User: The target is the bacillithiol system redox-active protein YtxJ from a Planctomycetota bacterium.

Target sequence: MHRAATTEADLEQLIAGSDPAWVFKHSNTCPISSAAFDEFQSYLDTRPDDQAVVVVVQTQRPLSNWIATRLKHTHQSPQVFLVRSGTVLWSASHWSITAAALITARQAAGK

Starting minibinder sequence: SHPSPEEIEEQEAFLRAALRRLRVGLRRVEERNREYPDDFLEDAIRIIRGMIRSLQDFIRDIRRMSEREAREKFRMLRKAYYLLMIYIRMLLA

Backbone model:
Amino acid sequence: MHRAATTEADLEQLIAGSDPAWVFKHSNTCPISSAAFDEFQSYLDTRPDDQAVVVVVQTQRPLSNWIATRLKHTHQSPQVFLVRSGTVLWSASHWSITAAALITARQAAGK
Amino acid sequence: SHPSPEEIEEQEAFLRAALRRLRVGLRRVEERNREYPDDFLEDAIRIIRGMIRSLQDFIRDIRRMSEREAREKFRMLRKAYYLLMIYIRMLLA
């Protein structure tokens, strides 16, 4: 289950946390992003305990830009990160965001 | 193991045509964004450039892929390409 993004402080708490967490940057008018978001939701249905936050780029542009700076990854949309303890364990963008890739990345992170 | 020469030729022909269409689309979106700057157009430009790179990489790498890998990647890229062309038309409408 994912949450809508709220503030930089909330995202920082998630990013810095000791458990793996997902940050998804979504463009809700773009069919490429809609397809990737469907893959992400399908993945999360199989892992209900994973922490996840969604940032909608069109309505939360400053927060989306903050993520690029904070995680040191050039902005893309759609884009997904797996984070833990302040670092990016894995990321993907556009059509590389598939349920299979998410499963593999999460398994590699352990726990 | 590897894709047949015929399959490679067919896939490459499709992708090279797709590249030509994407480059035209990219120039048109860039022109619109130059005249009327818009974050939606900026994001679309990044997607189009990413697709162009992905198609170029596939054409470069297909002969080193297994037949299964090539078919799966081609199907994914073709689907993404069609979605992207719809989006470009919508943005330029």

All structures and effects on binding here are computed predictions, with no experimental test behind them.

What happens in the first trial, with Gly50→Leu and Leu77→Tyr in the binder?

Expert: The modelled interface deteriorates sharply. Both original residues only graze the target's Trp95, and with the larger side chains the binder has no reliable placement. Crowding near that ring is possible, but neither replacement can be blamed individually. The starting design remains the current lead.

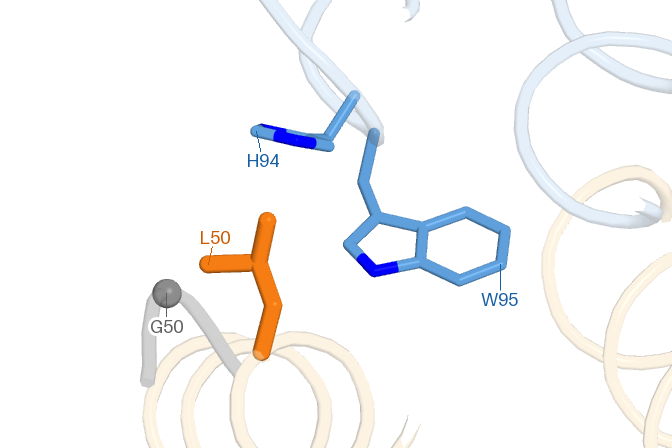
Gly50→Leu is shown with the old residue in gray, the new one in orange, and target His94 and Trp95 in blue. Only one of the repeated predictions is pictured each time, with dashes for its possible hydrogen bonds; only those that persist from model to model count as bonds in the text.

User: What about Leu77→Arg alone?

Expert: It is predicted to diminish binding greatly. Leucine brushes target Trp95, whereas arginine finds no consistent partner. Binder Ile47 and Met76 also lose their packing against Trp95, and binder Arg46 loses its hydrogen bond to the backbone of target His75. A long, charged side chain may disturb the nonpolar surroundings of the tryptophan. Leu77 stays.

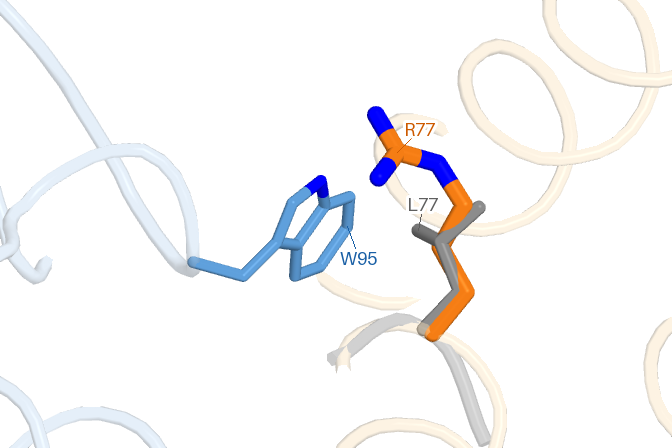
Leu77→Arg is shown with target Trp95.

User: How do Asp39→Tyr and Tyr87→Phe fare together?

Expert: The pair is computed to be strongly unfavorable. In the current lead, Asp39 forms a salt bridge with target Arg61, and Tyr87 rests against target Cys30 and Pro31. The variant cannot be placed with confidence, so there are no new contacts to show which replacement matters. Neither is kept.

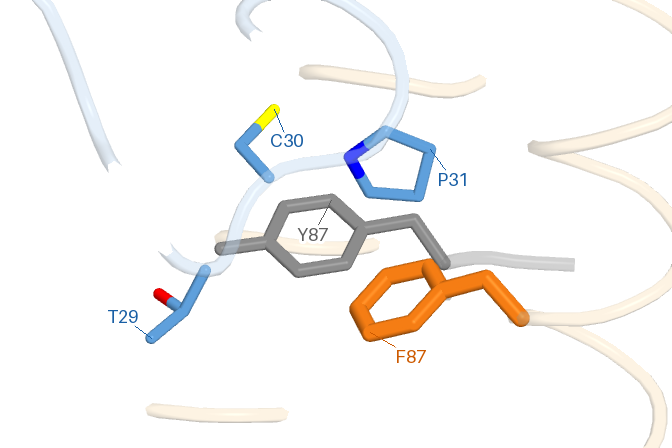
Tyr87→Phe appears with target Thr29, Cys30 and Pro31.

User: What do Asp39→Asn and Ala80→Tyr do?

Expert: The modelled interface improves. Ala80, on the binder's third helix, touches only target Trp95, while tyrosine also reaches target Ile32 and Ala35. Asn39, on the second helix, still lies against target Arg61 but gives up the salt bridge. The ring's wider nonpolar coverage is a plausible source of the gain, though this trial does not separate the replacements. Both enter the current lead.

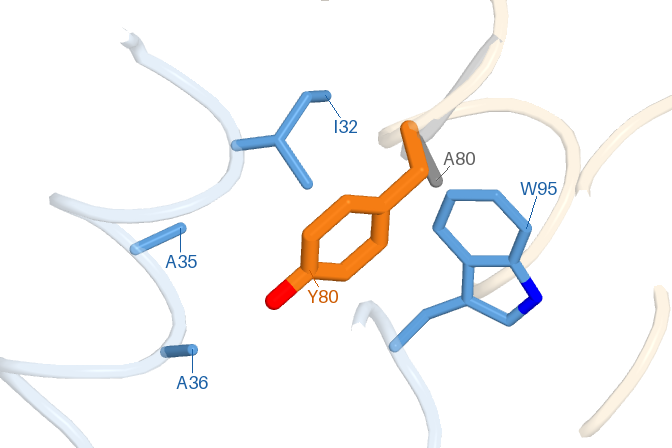
Ala80→Tyr is drawn with target Ile32, Ala35, Ala36 and Trp95.

User: And Phe40→Asp?

Expert: This replacement is predicted to boost binding. Phenylalanine on the second helix leans against target Gln58, whereas aspartate hydrogen-bonds to both Gln58 and Thr29. Hydrogen bonds also appear from binder Asp43 to target Ser77 and from binder Tyr87 to target Thr29. These polar target loops seem to suit a small hydrogen-bond acceptor better than an aromatic ring. Asp40 is carried forward.

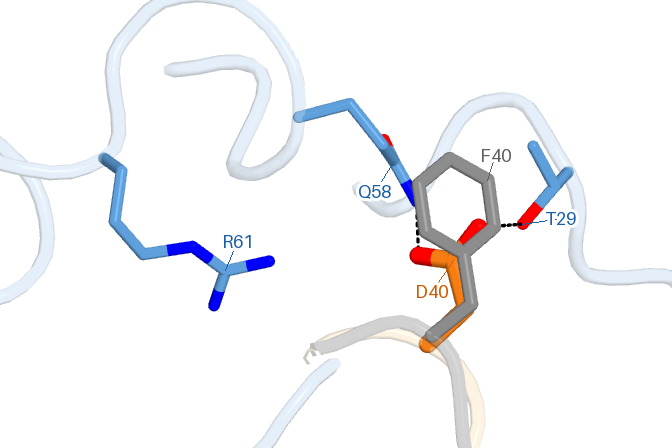
Phe40→Asp is shown with target Thr29, Gln58 and Arg61.

User: What comes of Asn39→Gly?

Expert: Predicted binding is essentially unchanged. Glycine loses most of asparagine's contact with target Arg61, but binder Asp40 forms a salt bridge with that arginine, perhaps compensating. The hydrogen bonds from binder Asp40 to target Thr29 and from binder Asp43 to target Ser77 disappear without an evident net cost. The current lead keeps Asn39.

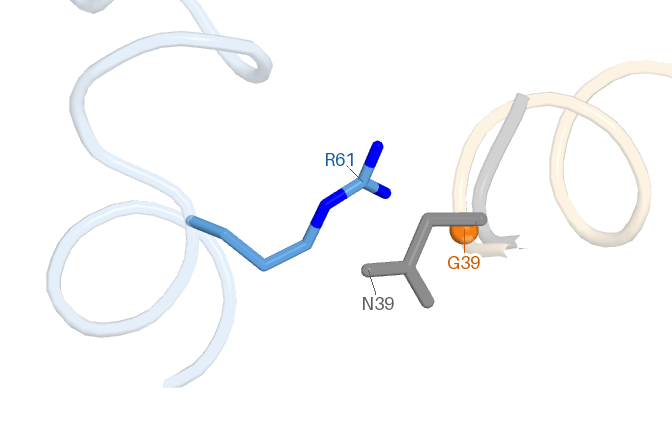
Asn39→Gly appears with target Arg61.

User: How does the trial with Met76→Phe and Tyr87→Leu turn out?

Expert: The modelled interface deteriorates. Phe76 keeps methionine's contact with target Trp95 and adds Thr98. Leu87 still sits against target Cys30 and Pro31, but loses tyrosine's packing and hydrogen bond with Thr29. Leucine's side chain cannot make such a bond, which may contribute, although the two effects cannot be separated. Both replacements are dropped.

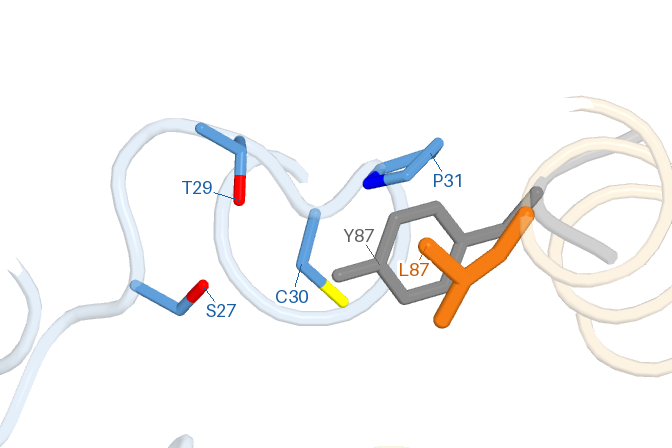
Tyr87→Leu is drawn with target Ser27, Thr29, Cys30 and Pro31.

User: What about Asp40→Gly with Met51→Gln?

Expert: Together they are predicted to diminish binding severely. Glycine has no side chain to maintain the hydrogen bonds to target Thr29 and Gln58. The more polar Gln51 only skims target Trp95, where methionine packs against it, and binder Ile47 loses its hold on that ring too. Two parts of the interface suffer at once, and either could account for the result. The current lead stands.

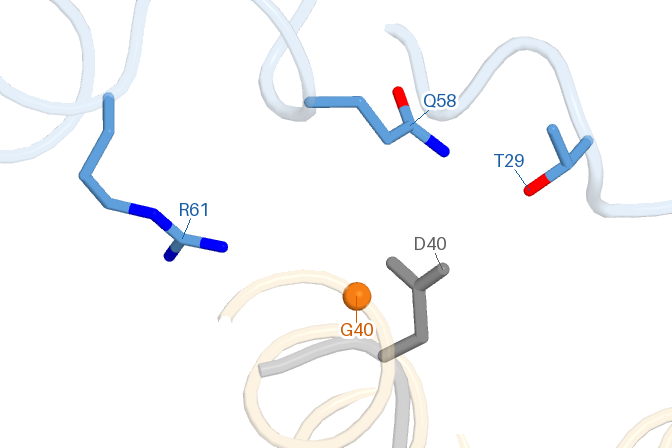
Asp40→Gly is shown with target Thr29, Gln58 and Arg61.

User: What is the effect of Leu77→Gln and Leu83→Trp?

Expert: It is computed to be highly unfavorable. The replaced residues' own contacts explain little: position 77 still grazes target Trp95, and position 83 still meets target Pro31. Elsewhere, Trp95 loses its packing with binder Ile47 and Met76 and its hydrogen bond with binder Ser54. Added polarity at 77 or bulk at 83 may unsettle the fit indirectly. Neither is retained.

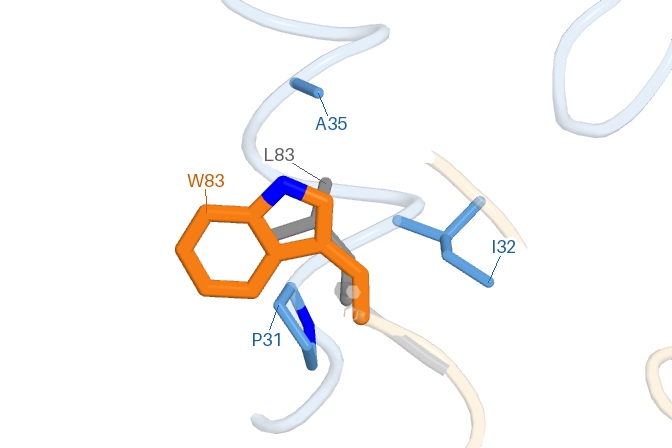
Leu83→Trp appears with target Pro31, Ile32 and Ala35.

User: How does Tyr80→Phe compare with the current lead?

Expert: It is computed to be about neutral. Phenylalanine covers target Ile32, Ala35 and Trp95 just as tyrosine does, which suggests that the ring does the useful work and the hydroxyl is dispensable. Tyr80 stays in place.

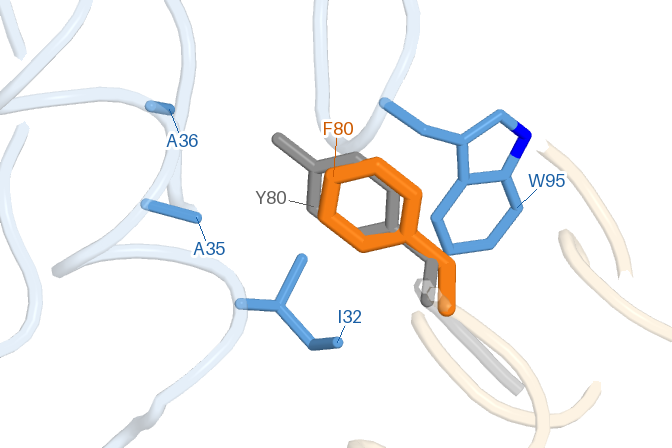
Tyr80→Phe is drawn with target Ile32, Ala35, Ala36 and Trp95.

User: And Asp40→Tyr?

Expert: This is predicted to diminish binding. Tyrosine lies against target Thr29 and Gln58 without aspartate's hydrogen bonds, and binder Tyr87 also loses its bond to Thr29. As with the original phenylalanine, covering this polar patch appears less useful than hydrogen-bonding to it. Asp40 is kept.

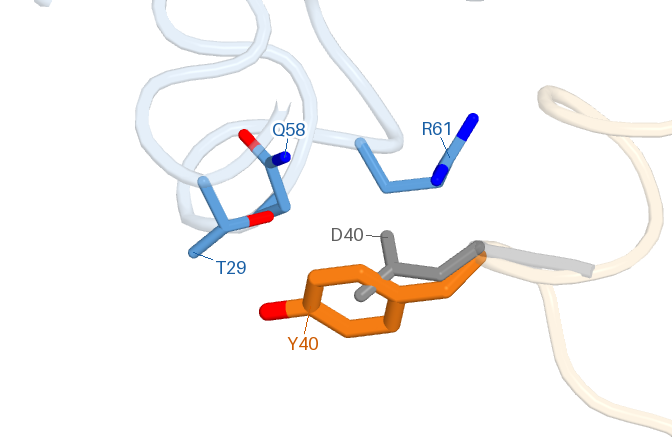
Asp40→Tyr is shown with target Thr29, Gln58 and Arg61.

User: What does Tyr80→Arg do?

Expert: The modelled interface deteriorates. Arginine retains contact with target Trp95 but not Ile32 or Ala35, and the binder shifts position. Its Asp40 trades hydrogen bonds to target Thr29 and Gln58 for interactions with Arg61 and His75. A flexible, charged side chain is probably a poor substitute for a ring on this nonpolar surface, and it is not adopted.

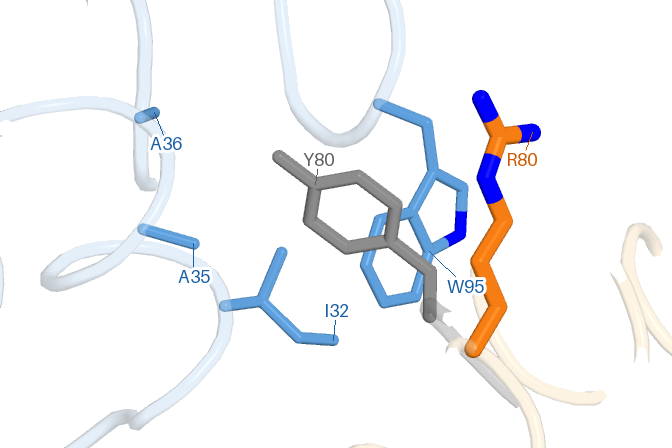
Tyr80→Arg appears with target Ile32, Ala35, Ala36 and Trp95.

User: What happens with Arg46→Phe and Met51→Ala?

Expert: The combination is computed to be very unfavorable. Arg46 lies along target His75, whereas phenylalanine makes only a glancing contact with target His94. Ala51 scarcely reaches target Trp95, against which methionine packs, and binder Ile47 exchanges Trp95 for target Ile32. Lost support at either His75 or Trp95 could be responsible. The current lead keeps Arg46 and Met51.

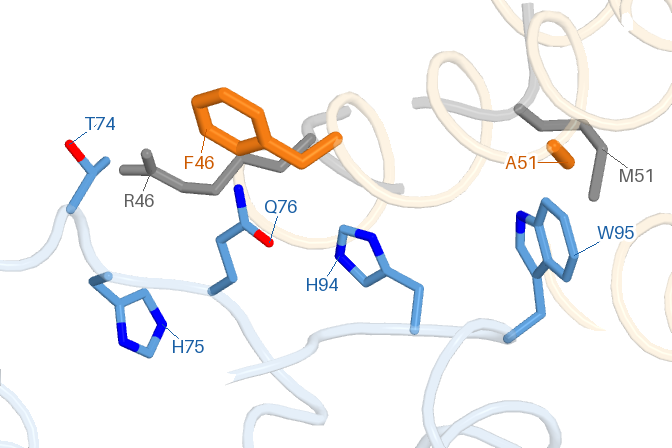
Arg46→Phe and Met51→Ala are drawn with target Thr74, His75, Gln76, His94 and Trp95.

User: How about Tyr80→Leu?

Expert: Leucine here is predicted to diminish binding. It touches target Trp95 but misses Ile32 and Ala35, as alanine and arginine do. Being nonpolar therefore seems insufficient: of the side chains tried at this position, only the aromatic ones span the target's helix and its tryptophan. Tyr80 remains.

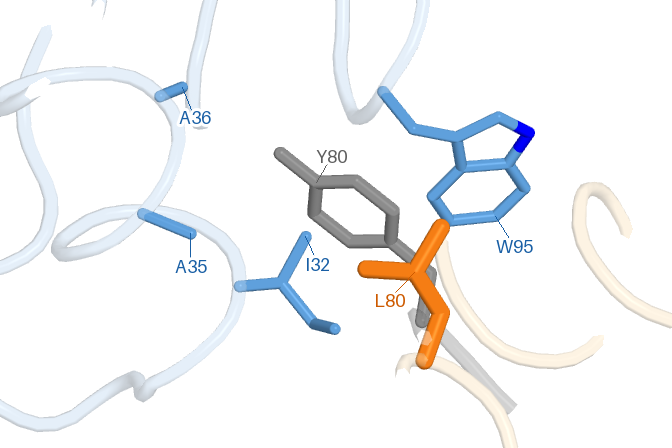
Tyr80→Leu is shown with target Ile32, Ala35, Ala36 and Trp95.

User: What comes of Gly50→Ala with Met76→Ile?

Expert: The modelled interface improves. Alanine's methyl group settles against target Trp95, which glycine hardly touches. Ile76 has less contact with that ring than methionine, while binder Leu77 now packs against it. Alanine may fill a small gap and generally favors a helix more than glycine does, but the gain belongs to the pair. Both replacements join the current lead.

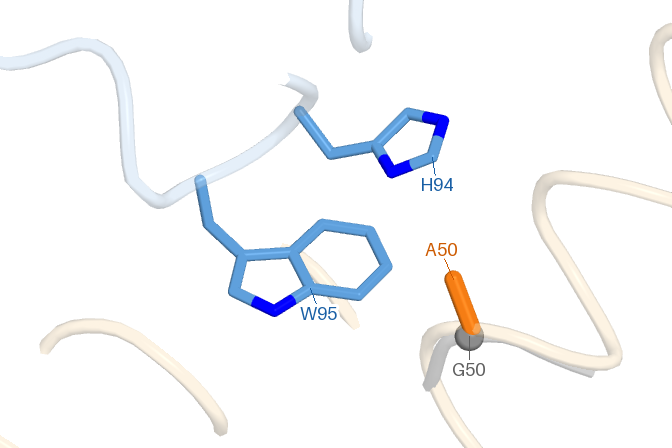
Gly50→Ala appears with target His94 and Trp95.

User: And Ile47→Ala with Tyr87→Trp?

Expert: The modelled interface holds roughly steady. Ala47 gives up isoleucine's packing against target Trp95, leaving faint contacts with Ile32, His94 and Trp95. Trp87 covers target Cys30 and Pro31 as tyrosine does, and hydrogen-bonds to the backbone of Thr29. Both replacements may be tolerated, or a gain may offset a loss. Neither is carried forward.

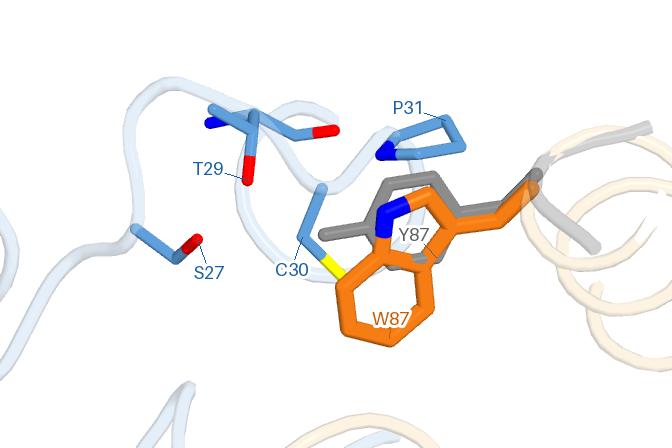
Tyr87→Trp is drawn with target Ser27, Thr29, Cys30 and Pro31.

User: How do Asp43→Asn and Leu84→Phe fare?

Expert: They are predicted to diminish binding greatly. Asp43 forms a salt bridge with target Arg61 and a hydrogen bond with target His75. Neutral asparagine loses both and merely brushes target Ser27, Cys30 and Ser77, while binder Asp40 loses its bond to target Gln58. Phe84 contacts target Ile32, as leucine does. The missing charge is a likely cause, though the larger ring may contribute. The current lead is unchanged.

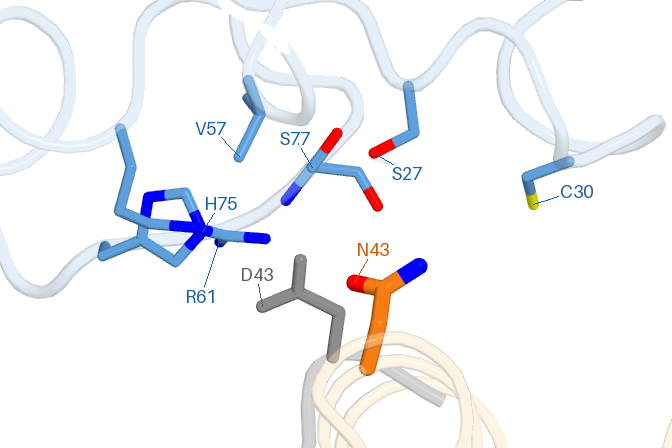
Asp43→Asn is shown with target Ser27, Cys30, Val57, Arg61, His75 and Ser77.

User: Which design ranks best overall?

Expert: The one carrying Asp39→Asn, Phe40→Asp, Gly50→Ala, Met76→Ile and Ala80→Tyr. It is computed to be far more favorable than the start, and its interface is modelled with confidence.

Its sequence is: SHPSPEEIEEQEAFLRAALRRLRVGLRRVEERNREYPDNDLEDAIRIIRAMIRSLQDFIRDIRRMSEREAREKFRILRKYYYLLMIYIRMLLA

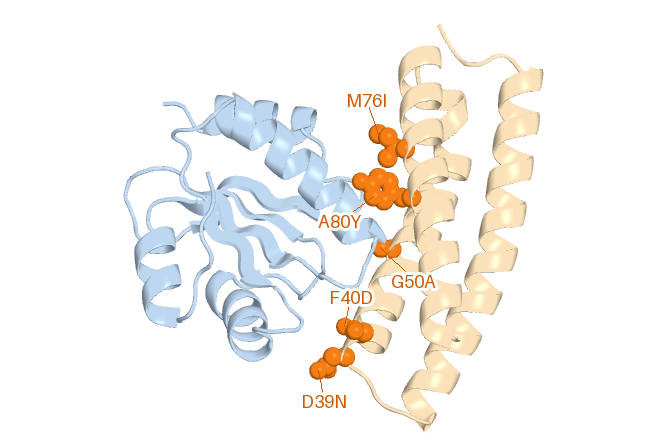
The whole final complex is shown with the target in pale blue, the binder in pale orange, and side chains that differ from the start as orange spheres.

User: What does this target want from a binder?

Expert: The predictions favor a close, mostly nonpolar fit around target Trp95. In the best design, binder Ile47, Ala50, Met51 and Leu77 provide it, with Ser54 adding a hydrogen bond. Binder position 80 does best with an aromatic ring, tyrosine or phenylalanine, that reaches from Trp95 to target Ile32 and Ala35. Binder Leu83 and Leu84 extend the packing over target Pro31 and Ile32, and position 87 appears to suit a ring that covers target Cys30 and Pro31 while hydrogen-bonding to Thr29.

On the polar side, the predictions favor binder Asp40 bonding to target Gln58, and binder Asp43 pairing with target Arg61 and His75, with binder Arg46 resting against that histidine. Binder position 39 seems more forgiving.

They disfavor aromatic rings at binder position 40, leucine or arginine at 80, and arginine at 77. Bulk at 50 or 83, a small or polar residue at 51, leucine at 87, and loss of Asp43 or Arg46 also look risky, although that evidence comes only from paired replacements.